The target is a VapC family toxin from a type II toxin-antitoxin system of the Roseobacteraceae, and the sequence used may be just one domain of the protein. The site is a mostly helical surface, bordered by loops and strands, and the binder is an antibody Fv. The structures and binding outcomes here all come from computation, with nothing measured.

Target sequence: MKPVVLDTNALAMVLTDDRRLPDEIRTTISNAPRTSISAISFYEIGQKVRLGKWDAMAKFAPDLVEIVVADGFDLISLSPDQAVRASLLEWSHRDPFDRMIAAVAIGENAHLASSDAAFDELKDVTRVWA

Starting design: VH: EVQLVESGGGLVQPGGSLRLSCAASGFDVEANYMHWVRQAPGKGLEWVGWIFADADSTDYADSVKGRFTISADTSKNTAYLQMNSLRAEDTAVYYCARGRRLLIYWGQGTLVTVSS VL: DIQMTQSPSSLSASVGDRVTITCRASQDVKRFRAWYQQKPGKAPKLLIYSTHMLFSGVPSRFSGSGSGTDFTLTISSLQPEDFATYYCQQNFRTPPTFGQGTKVEIK

The two are predicted to dock like this:
């Protein structure tokens, strides 16, 4: 089984015990040899909380790194090379967070746990969602 | 700075009750699983239960189900362990711990002695 | 419940020795293997999570490994501050369970 990288929304579903997270994805995350969160997801959560656009995550944001580690996730930095690859992906999707998360998943040779089917347009990304 | 301070331990007779408090600072109790773990004198660690107040969720070890209740007051950033129908085998140092799957920060512990 | 069996229950070693502590789970616990250190009169501290990941501030002389039901904690060069009791833990399924502990004494 390959490692798994979660996108930002999947992470939020895990942290809030959201019923929208499929049981098959909970099983995939538990069975993966490694599960990882990109540094980009931390920025995305913090920014959206600061802007008042993600109230459900407000209580998690101040200590987010420690909370994520406490759930057994590995943390992945974004390298300059991954940032350049993210910006140059042949993909019409404009969201810089999603582009950077995709580049991290490719660099980790990992499945991407995401409910967003836009990632299916990327040949080098294997999205998993039930 | 993360701190967890347990209080409320003491001597109690079998069948009695006791309430422990875990005052937390430096993090939001509601966003974390708050665990209770106990250690009998000279023995190993035994998980007691947790509360995740964000989802209004609790779970307990079989050895304490129906006798112990974990709660939280998020306005005071404090978790509680209500222990009822206490038995001699409940004698232990009780720790609270912050975490989720992992217990990343622990308090100093408070001793509960159940004896006639 | 998943049973955790540690060995040895105690050991004595000299500063600079390589120390290995073994834990066996009654079933496969996937990556959810952790190690805690407890000094006398103190609460436990997390050392290793996800089988091999060092928690923040833990010296690199500590390492973890394992798969299936068997996993180990290794201290590559024992230091005086490593005198403590070590507990393995599984956090794959509720209830999380601990090994009985291994007391490491400095000769």
């Amino acid at each position: 089984m390959k490692p798994v990288v979660l996108d930002t929304n999947a992470l939020a579903m895990v942290l809030t015990d959201d019923r929208r997270l499929p049981d098959e994805i909970r099983t995939t995350i538990s069975n993966a040899p490694r599960t990882s969160i990109s540094a980009i997801s931390f920025y995305e959560i913090g920014q959206k909380v600061r802007l008042g656009k993600w109230d459900a995550m407000a209580k998690f944001a101040p200590d987010l790194v420690e909370i994520v580690v406490a759930d057994g996730f590995d943390l992945i930095s974004l390298s300059p090379d991954q940032a350049v690859r993210a910006s140059l992906l042949e993909w019409s999707h404009r969201d810089p967070f999603d582009r950077m998360i995709a580049a991290v998943a490719i660099g980790e040779n990992a499945h991407l746990a995401s409910s967003d089917a836009a990632f299916d347009e990327l040949k080098d990304v294997t999205r998993v969602w039930a | 700075e993360v701190q967890l301070v347990e209080s409320g331990g003491g001597l109690v007779q079998p069948g009695g009750s006791l309430r422990l408090s875990c005052a937390a600072s430096g993090f939001d109790v509601e966003a974390n699983y708050m665990h209770w773990v106990r250690q009998a004198p000279g023995k190993g660690l035994e998980w007691v239960g947790w509360i995740f107040a964000d989802a209004d969720s609790t779970d307990y070890a079989d050895s304490v189900k129906g006798r112990f209740t974990i709660s939280a007051d998020t306005s005071k950033n404090t978790a509680y362990l209500q222990m009822n129908s206490l038995r001699a085998e409940d004698t232990a140092v009780y720790y609270c711990a912050r975490g989720r799957r992992l217990l990343i920060y622990w308090g100093q512990g408070t001793l509960v002695t159940v004896s006639s | 419940d998943i049973q955790m069996t540690q060995s040895p229950s105690s050991l004595s070693a000299s500063v600079g020795d390589r120390v290995t502590i073994t834990c066996r789970a009654s079933q496969d616990v996937k990556r959810f293997r952790a190690w805690y250190q407890q000094k006398p009169g103190k609460a436990p501290k997390l050392l290793i999570y996800s089988t091999h990941m060092l928690f923040s501030g833990v010296p690199s002389r500590f390492s973890g490994s394992g798969s299936g039901t068997d996993f180990t904690l290794t201290i590559s060069s024992l230091q005086p501050e490593d005198f403590a009791t070590y507990y393995c833990q599984q956090n794959f399924r509720t209830p999380p369970t601990f090994g009985q502990g291994t007391k490491v004494e400095i000769k």

Heavy and light chain residues carry the prefixes H: and L:, and target residues have none. Numbering runs sequentially along each chain and follows no antibody scheme.

In the starting model, CDR-H3 lies along the helix running from E66 to D71, with H:R100 reaching across to the backbone of V14 and L15. CDR-H1 and CDR-H2 meet K59 and F60. On the light chain side, CDR-L1 sits near S30 and T35, while CDR-L2 and the adjoining framework cover V69, G72 and D74.

Adding H:L102N to the binder should make binding tighter. The leucine in CDR-H3 rests against A70 and shares a main-chain hydrogen bond with it. Asparagine keeps both interactions and adds a hydrogen bond to the A70 backbone, so an amide probably suits this exposed stretch of main chain better than a hydrocarbon does. This variant becomes the working design.

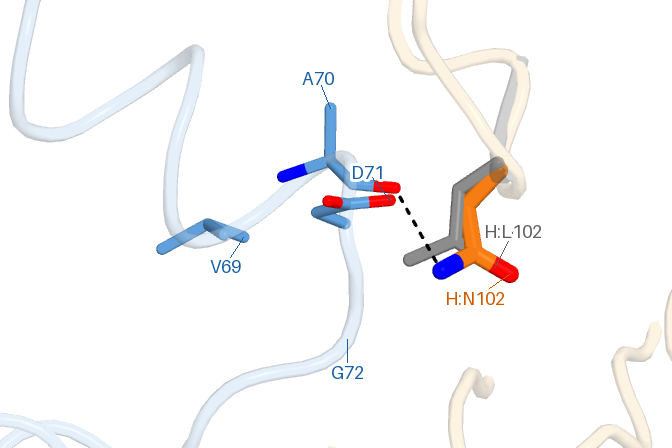
H:L102N beside target V69, A70, D71 and G72, with the old side chain in gray, the new one in orange and the target's residues in blue. These views use one predicted model apiece and draw its polar contacts as dashes; only those that persist from model to model count as bonds in the text.

My read on L:F32W is a predicted gain in affinity. The CDR-L1 phenylalanine only leans on S30, whereas tryptophan also hydrogen-bonds to its backbone, something the indole NH can do and a phenyl ring cannot. Nearby, H:R101 gains a hydrogen bond to S30, L:K30 meets N31 and L:R31 meets P33, suggesting that the whole corner settles in. The change is kept.

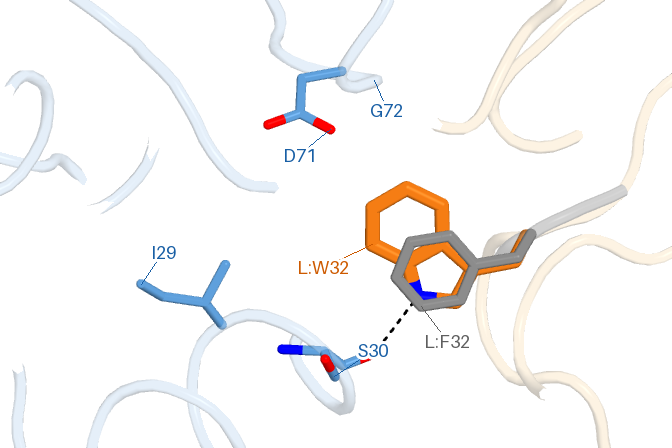
L:F32W with target I29, S30, D71 and G72.

The H:R98T mutant should bind far less avidly than the working design. The arginine, at the base of CDR-H3, lies against E66 and forms a salt bridge with it. Threonine makes no lasting contact, presumably because it has neither the reach nor the charge for this acidic patch, and L:R31 also comes off P33. The arginine stays.

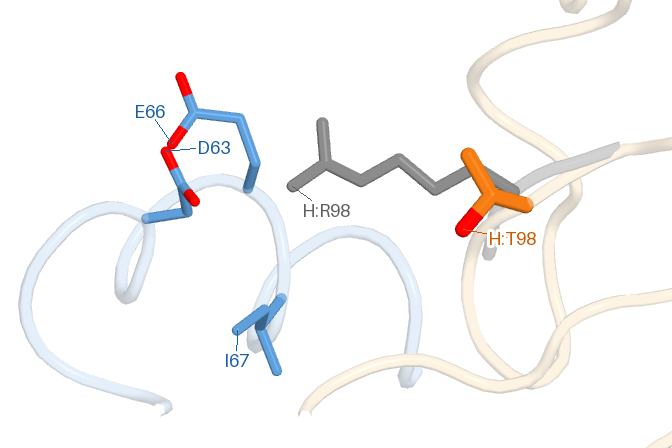
H:R98T with target D63, E66 and I67.

Set against the working design, the L:F55Y variant is predicted to bind about the same. The CDR-L2 ring still sits on V69, and its new hydroxyl hydrogen-bonds to E66. However, H:R98 and H:Y105 lose their hold on that glutamate, so this looks like an exchange of partners, and it is not kept. Evidently the H:R98 salt bridge can lapse at little predicted cost when the arginine remains and E66 has another partner.

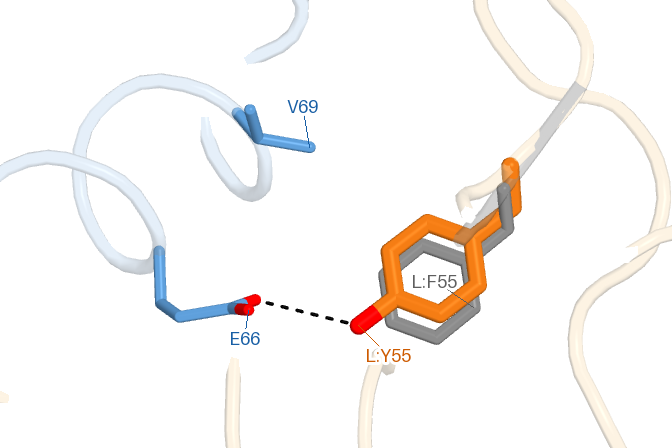
L:F55Y with target E66 and V69.

With H:F52M/H:R98Y, the complex is expected to form much less readily. Methionine gives up the CDR-H2 ring's contact with F60, and tyrosine abandons E66 and merely grazes I67. Packing around K59 also falls away, and new hydrogen bonds from H:N32 to D71 and from H:N102 to the V69 backbone do not compensate. Losing the arginine could account for much of this, leaving the methionine's share unknown. Neither change is kept.

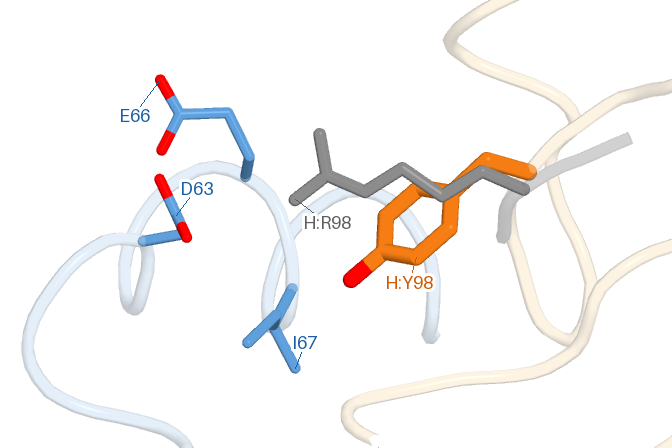
H:R98Y with target D63, E66 and I67.

Adding H:A31N should make binding weaker. The CDR-H1 alanine fits against both K59 and F60. Asparagine gains a hydrogen bond to the K59 backbone but leaves F60, while H:F52 also comes off F60 and H:E30 and H:D54 stop packing against K59. Despite small gains elsewhere, the larger side chain seems to unsettle its neighbours, and alanine stays.

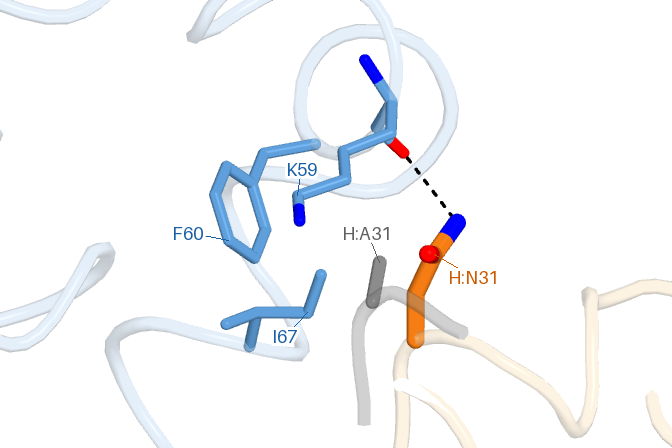
H:A31N with target K59, F60 and I67.

For H:A31M/H:R98D, the prediction is a large loss in affinity. The model no longer places the binder with any confidence, so there are no new contacts to interpret. Aspartate would put a negative charge where arginine faced E66, and methionine may crowd K59 and F60, but their effects cannot be separated. The pair is discarded.

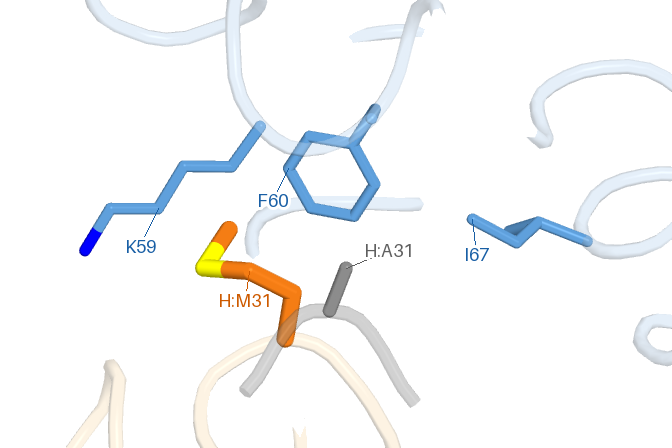
H:A31M with target K59, F60 and I67.

The H:D54Y/L:H52D mutant should bind more avidly than the working design. In CDR-H2, the aspartate touched K59 and F60 and paired with the lysine's charge. Tyrosine instead lies against T16 and F60 and hydrogen-bonds to the A56 backbone, while H:D28 picks up a salt bridge to K59 and L:R31 loses its packing on T35. In CDR-L2, neither L:H52 nor L:D52 makes a steady contact. The tyrosine is thus the more obvious explanation, though neither change is tested alone. Both go into the working design.

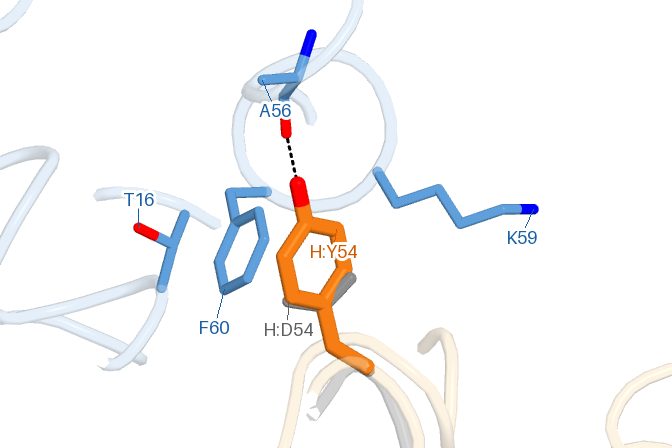
H:D54Y with target T16, A56, K59 and F60.

So how does H:R101F compare with the working design? They are predicted to bind about equally. The main-chain hydrogen bond from this CDR-H3 position to A70 survives, and the ring trades arginine's hydrogen bond to S30 for packing on D71. H:R100 loses L15 and I67, while small contacts appear at I67, V69 and G72 from other residues. Gains and losses apparently cancel, and the change is not kept.

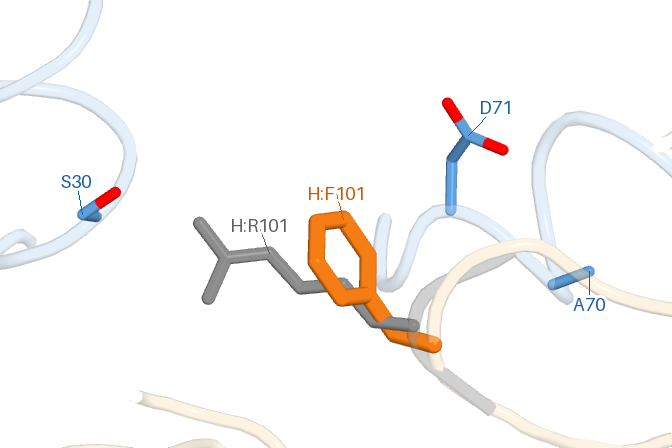
H:R101F with target S30, A70 and D71.

If the binder takes H:A55R, the complex should form about as readily as before. The CDR-H2 alanine just brushes T16 and D17, whereas arginine hydrogen-bonds to the backbone of both and lies along D17. These contacts bring no clear benefit, perhaps because ordering a flexible side chain at the rim costs what it earns. Alanine stays.

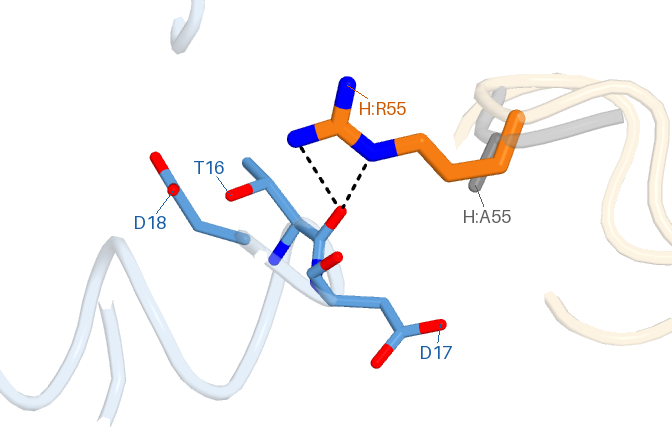
H:A55R with target T16, D17 and D18.

Adding H:A31I/H:F52H is expected to weaken binding. Isoleucine keeps K59 and F60 and extends to I67. Histidine exchanges the phenylalanine's packing on T16, D17 and F60 for a hydrogen bond to D17. H:Y33 and H:A55 also engage D17, but H:Y54 loses its bond to A56. Either the extra bulk or the loss of nonpolar packing could be responsible, and both changes are dropped.

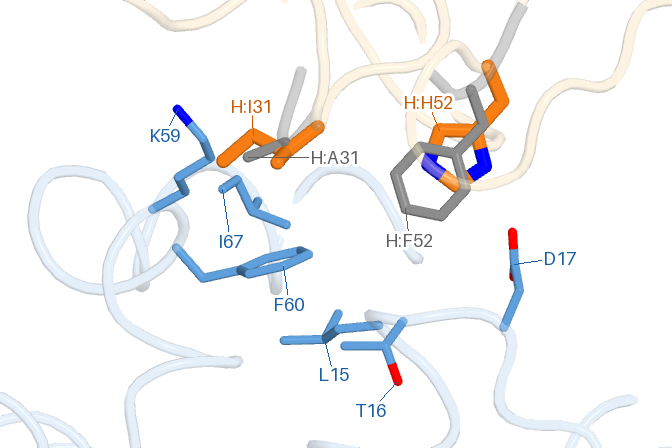
H:A31I/H:F52H with target L15, T16, D17, K59, F60 and I67.

I read L:F92W as making no real difference to predicted affinity. In CDR-L3, packing against S30 gives way to a hydrogen bond with it, and H:F52 slips off D17. One modest contact seems to replace another, so the phenylalanine stays.

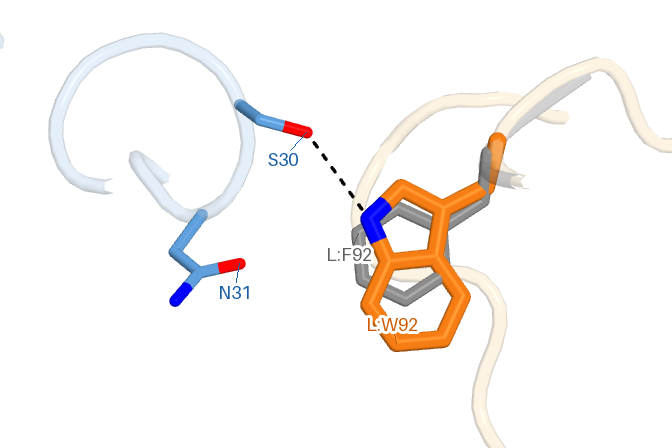
L:F92W with target S30 and N31.

The H:F27Y mutant should bind much as the working design does. Either ring at this CDR-H1 position only skims D63, and the hydroxyl finds no target partner. Elsewhere, L:D52 gains a salt bridge to R34 and packing improves at E66 and I67, while H:F52 leaves T16 and D17. The change is not kept.

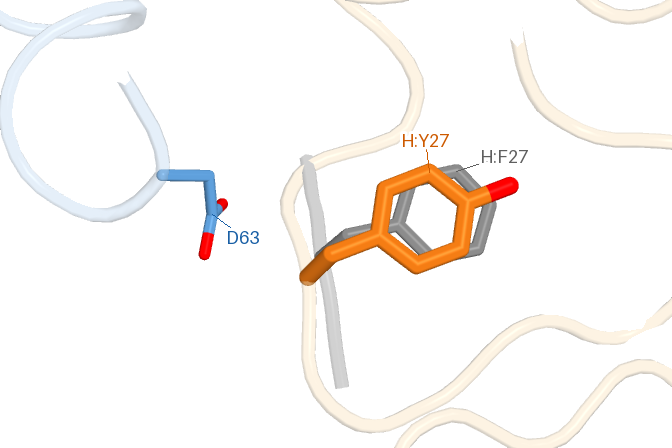
H:F27Y with target D63.

Between H:A31S and the working design, the predictions find little to choose. Serine retains both K59 and F60 and adds a hydrogen bond to the K59 backbone, while H:N32 and H:R98 engage D63. Asparagine made a similar backbone bond yet lost F60, which suggests that staying small matters more here than adding polarity. Alanine remains.

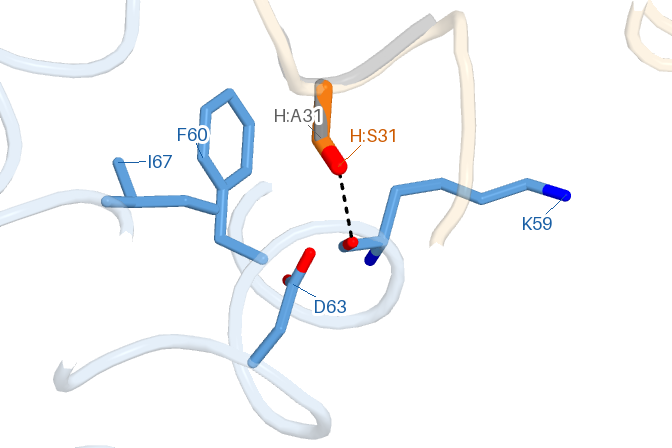
H:A31S with target K59, F60, D63 and I67.

With H:G26L/H:A55N, the complex should form about as readily. Leucine in CDR-H1 scarcely reaches D63, just like the glycine it replaces. Asparagine hydrogen-bonds to D17 as H:F52 loses contact with it, and L:R31 regains its packing on T35. As with arginine, a polar contact from position H:55 brings no evident advantage, and the pair is set aside.

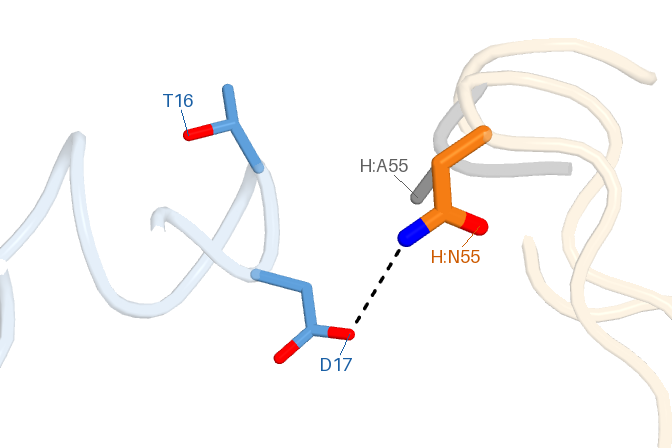
H:A55N with target T16 and D17.

Adding L:M53I should leave binding essentially unchanged. Both side chains rest on D74 from CDR-L2, and neither can pair with its charge, so they probably do the same job. H:F52 again drifts from T16 and D17 without an apparent penalty. Methionine stays.

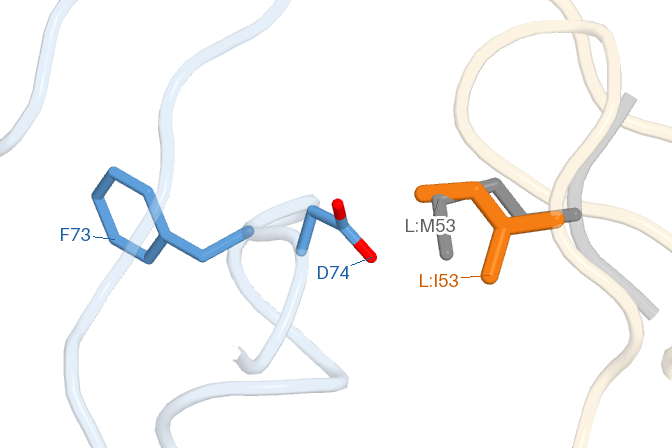
L:M53I with target F73 and D74.

My read on H:Y105D is no real shift in predicted affinity. The tyrosine at the end of CDR-H3 hydrogen-bonds to E66, while aspartate makes no steady contact. H:R98 stops packing on E66 but gains a salt bridge to D63, which may compensate, and H:F52 leaves T16 and D17. The change is not kept.

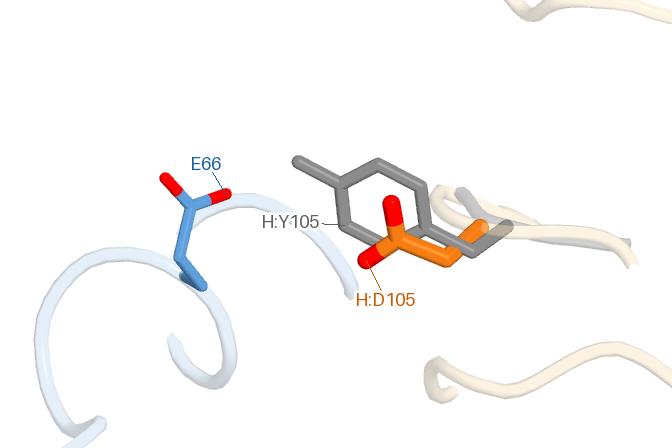
H:Y105D with target E66.

The best design overall therefore carries H:D54Y/H:L102N/L:F32W/L:H52D. It is predicted to bind far better than the starting design, and its interface is modelled with confidence.

Final design: VH: EVQLVESGGGLVQPGGSLRLSCAASGFDVEANYMHWVRQAPGKGLEWVGWIFAYADSTDYADSVKGRFTISADTSKNTAYLQMNSLRAEDTAVYYCARGRRNLIYWGQGTLVTVSS VL: DIQMTQSPSSLSASVGDRVTITCRASQDVKRWRAWYQQKPGKAPKLLIYSTDMLFSGVPSRFSGSGSGTDFTLTISSLQPEDFATYYCQQNFRTPPTFGQGTKVEIK

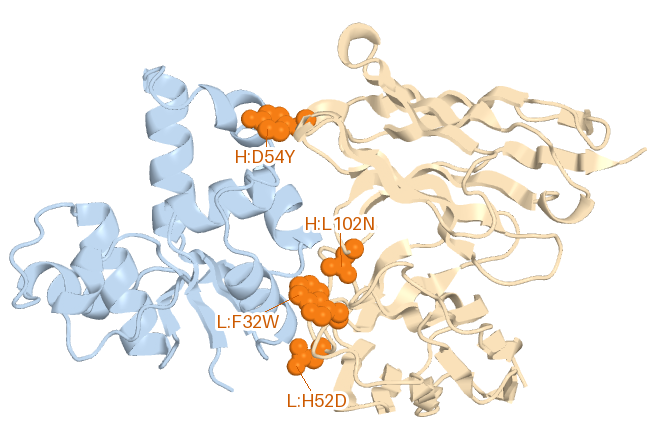
The whole final complex, with the target in pale blue, the binder in pale orange and the side chains that differ from the start as orange spheres.

For this target, the predictions favor a CDR-H3 that meets the acidic E66 to D71 helix with positive charge and backbone hydrogen bonds. Arginine at H:98 is the clearest preference, since every variant lacking it fares far worse, including the lone change to threonine. Asparagine is preferred to leucine at H:102, against A70. H:R100 bridges D71 and the V14 and L15 backbone, and L:R31 hydrogen-bonds around I29 to T35, though neither is tested by substitution. At S30, the predictions favor tryptophan at L:32, an aromatic that can also donate a hydrogen bond.

Around K59 and F60, they favor a small residue at H:31, either alanine or serine, with acidic H:D28 and H:E30 beside the lysine. Phenylalanine at H:52 and tyrosine at H:54 cover F60, although the evidence for both comes from paired changes, and the tyrosine arrives together with L:D52. The things to avoid are removing H:R98, enlarging H:31 beyond serine and, more tentatively, giving up the phenyl ring at H:52. Extra hydrogen bonds from H:55, L:55 or L:92 bring no predicted gain, so a new contact is best judged together with what happens to its neighbours.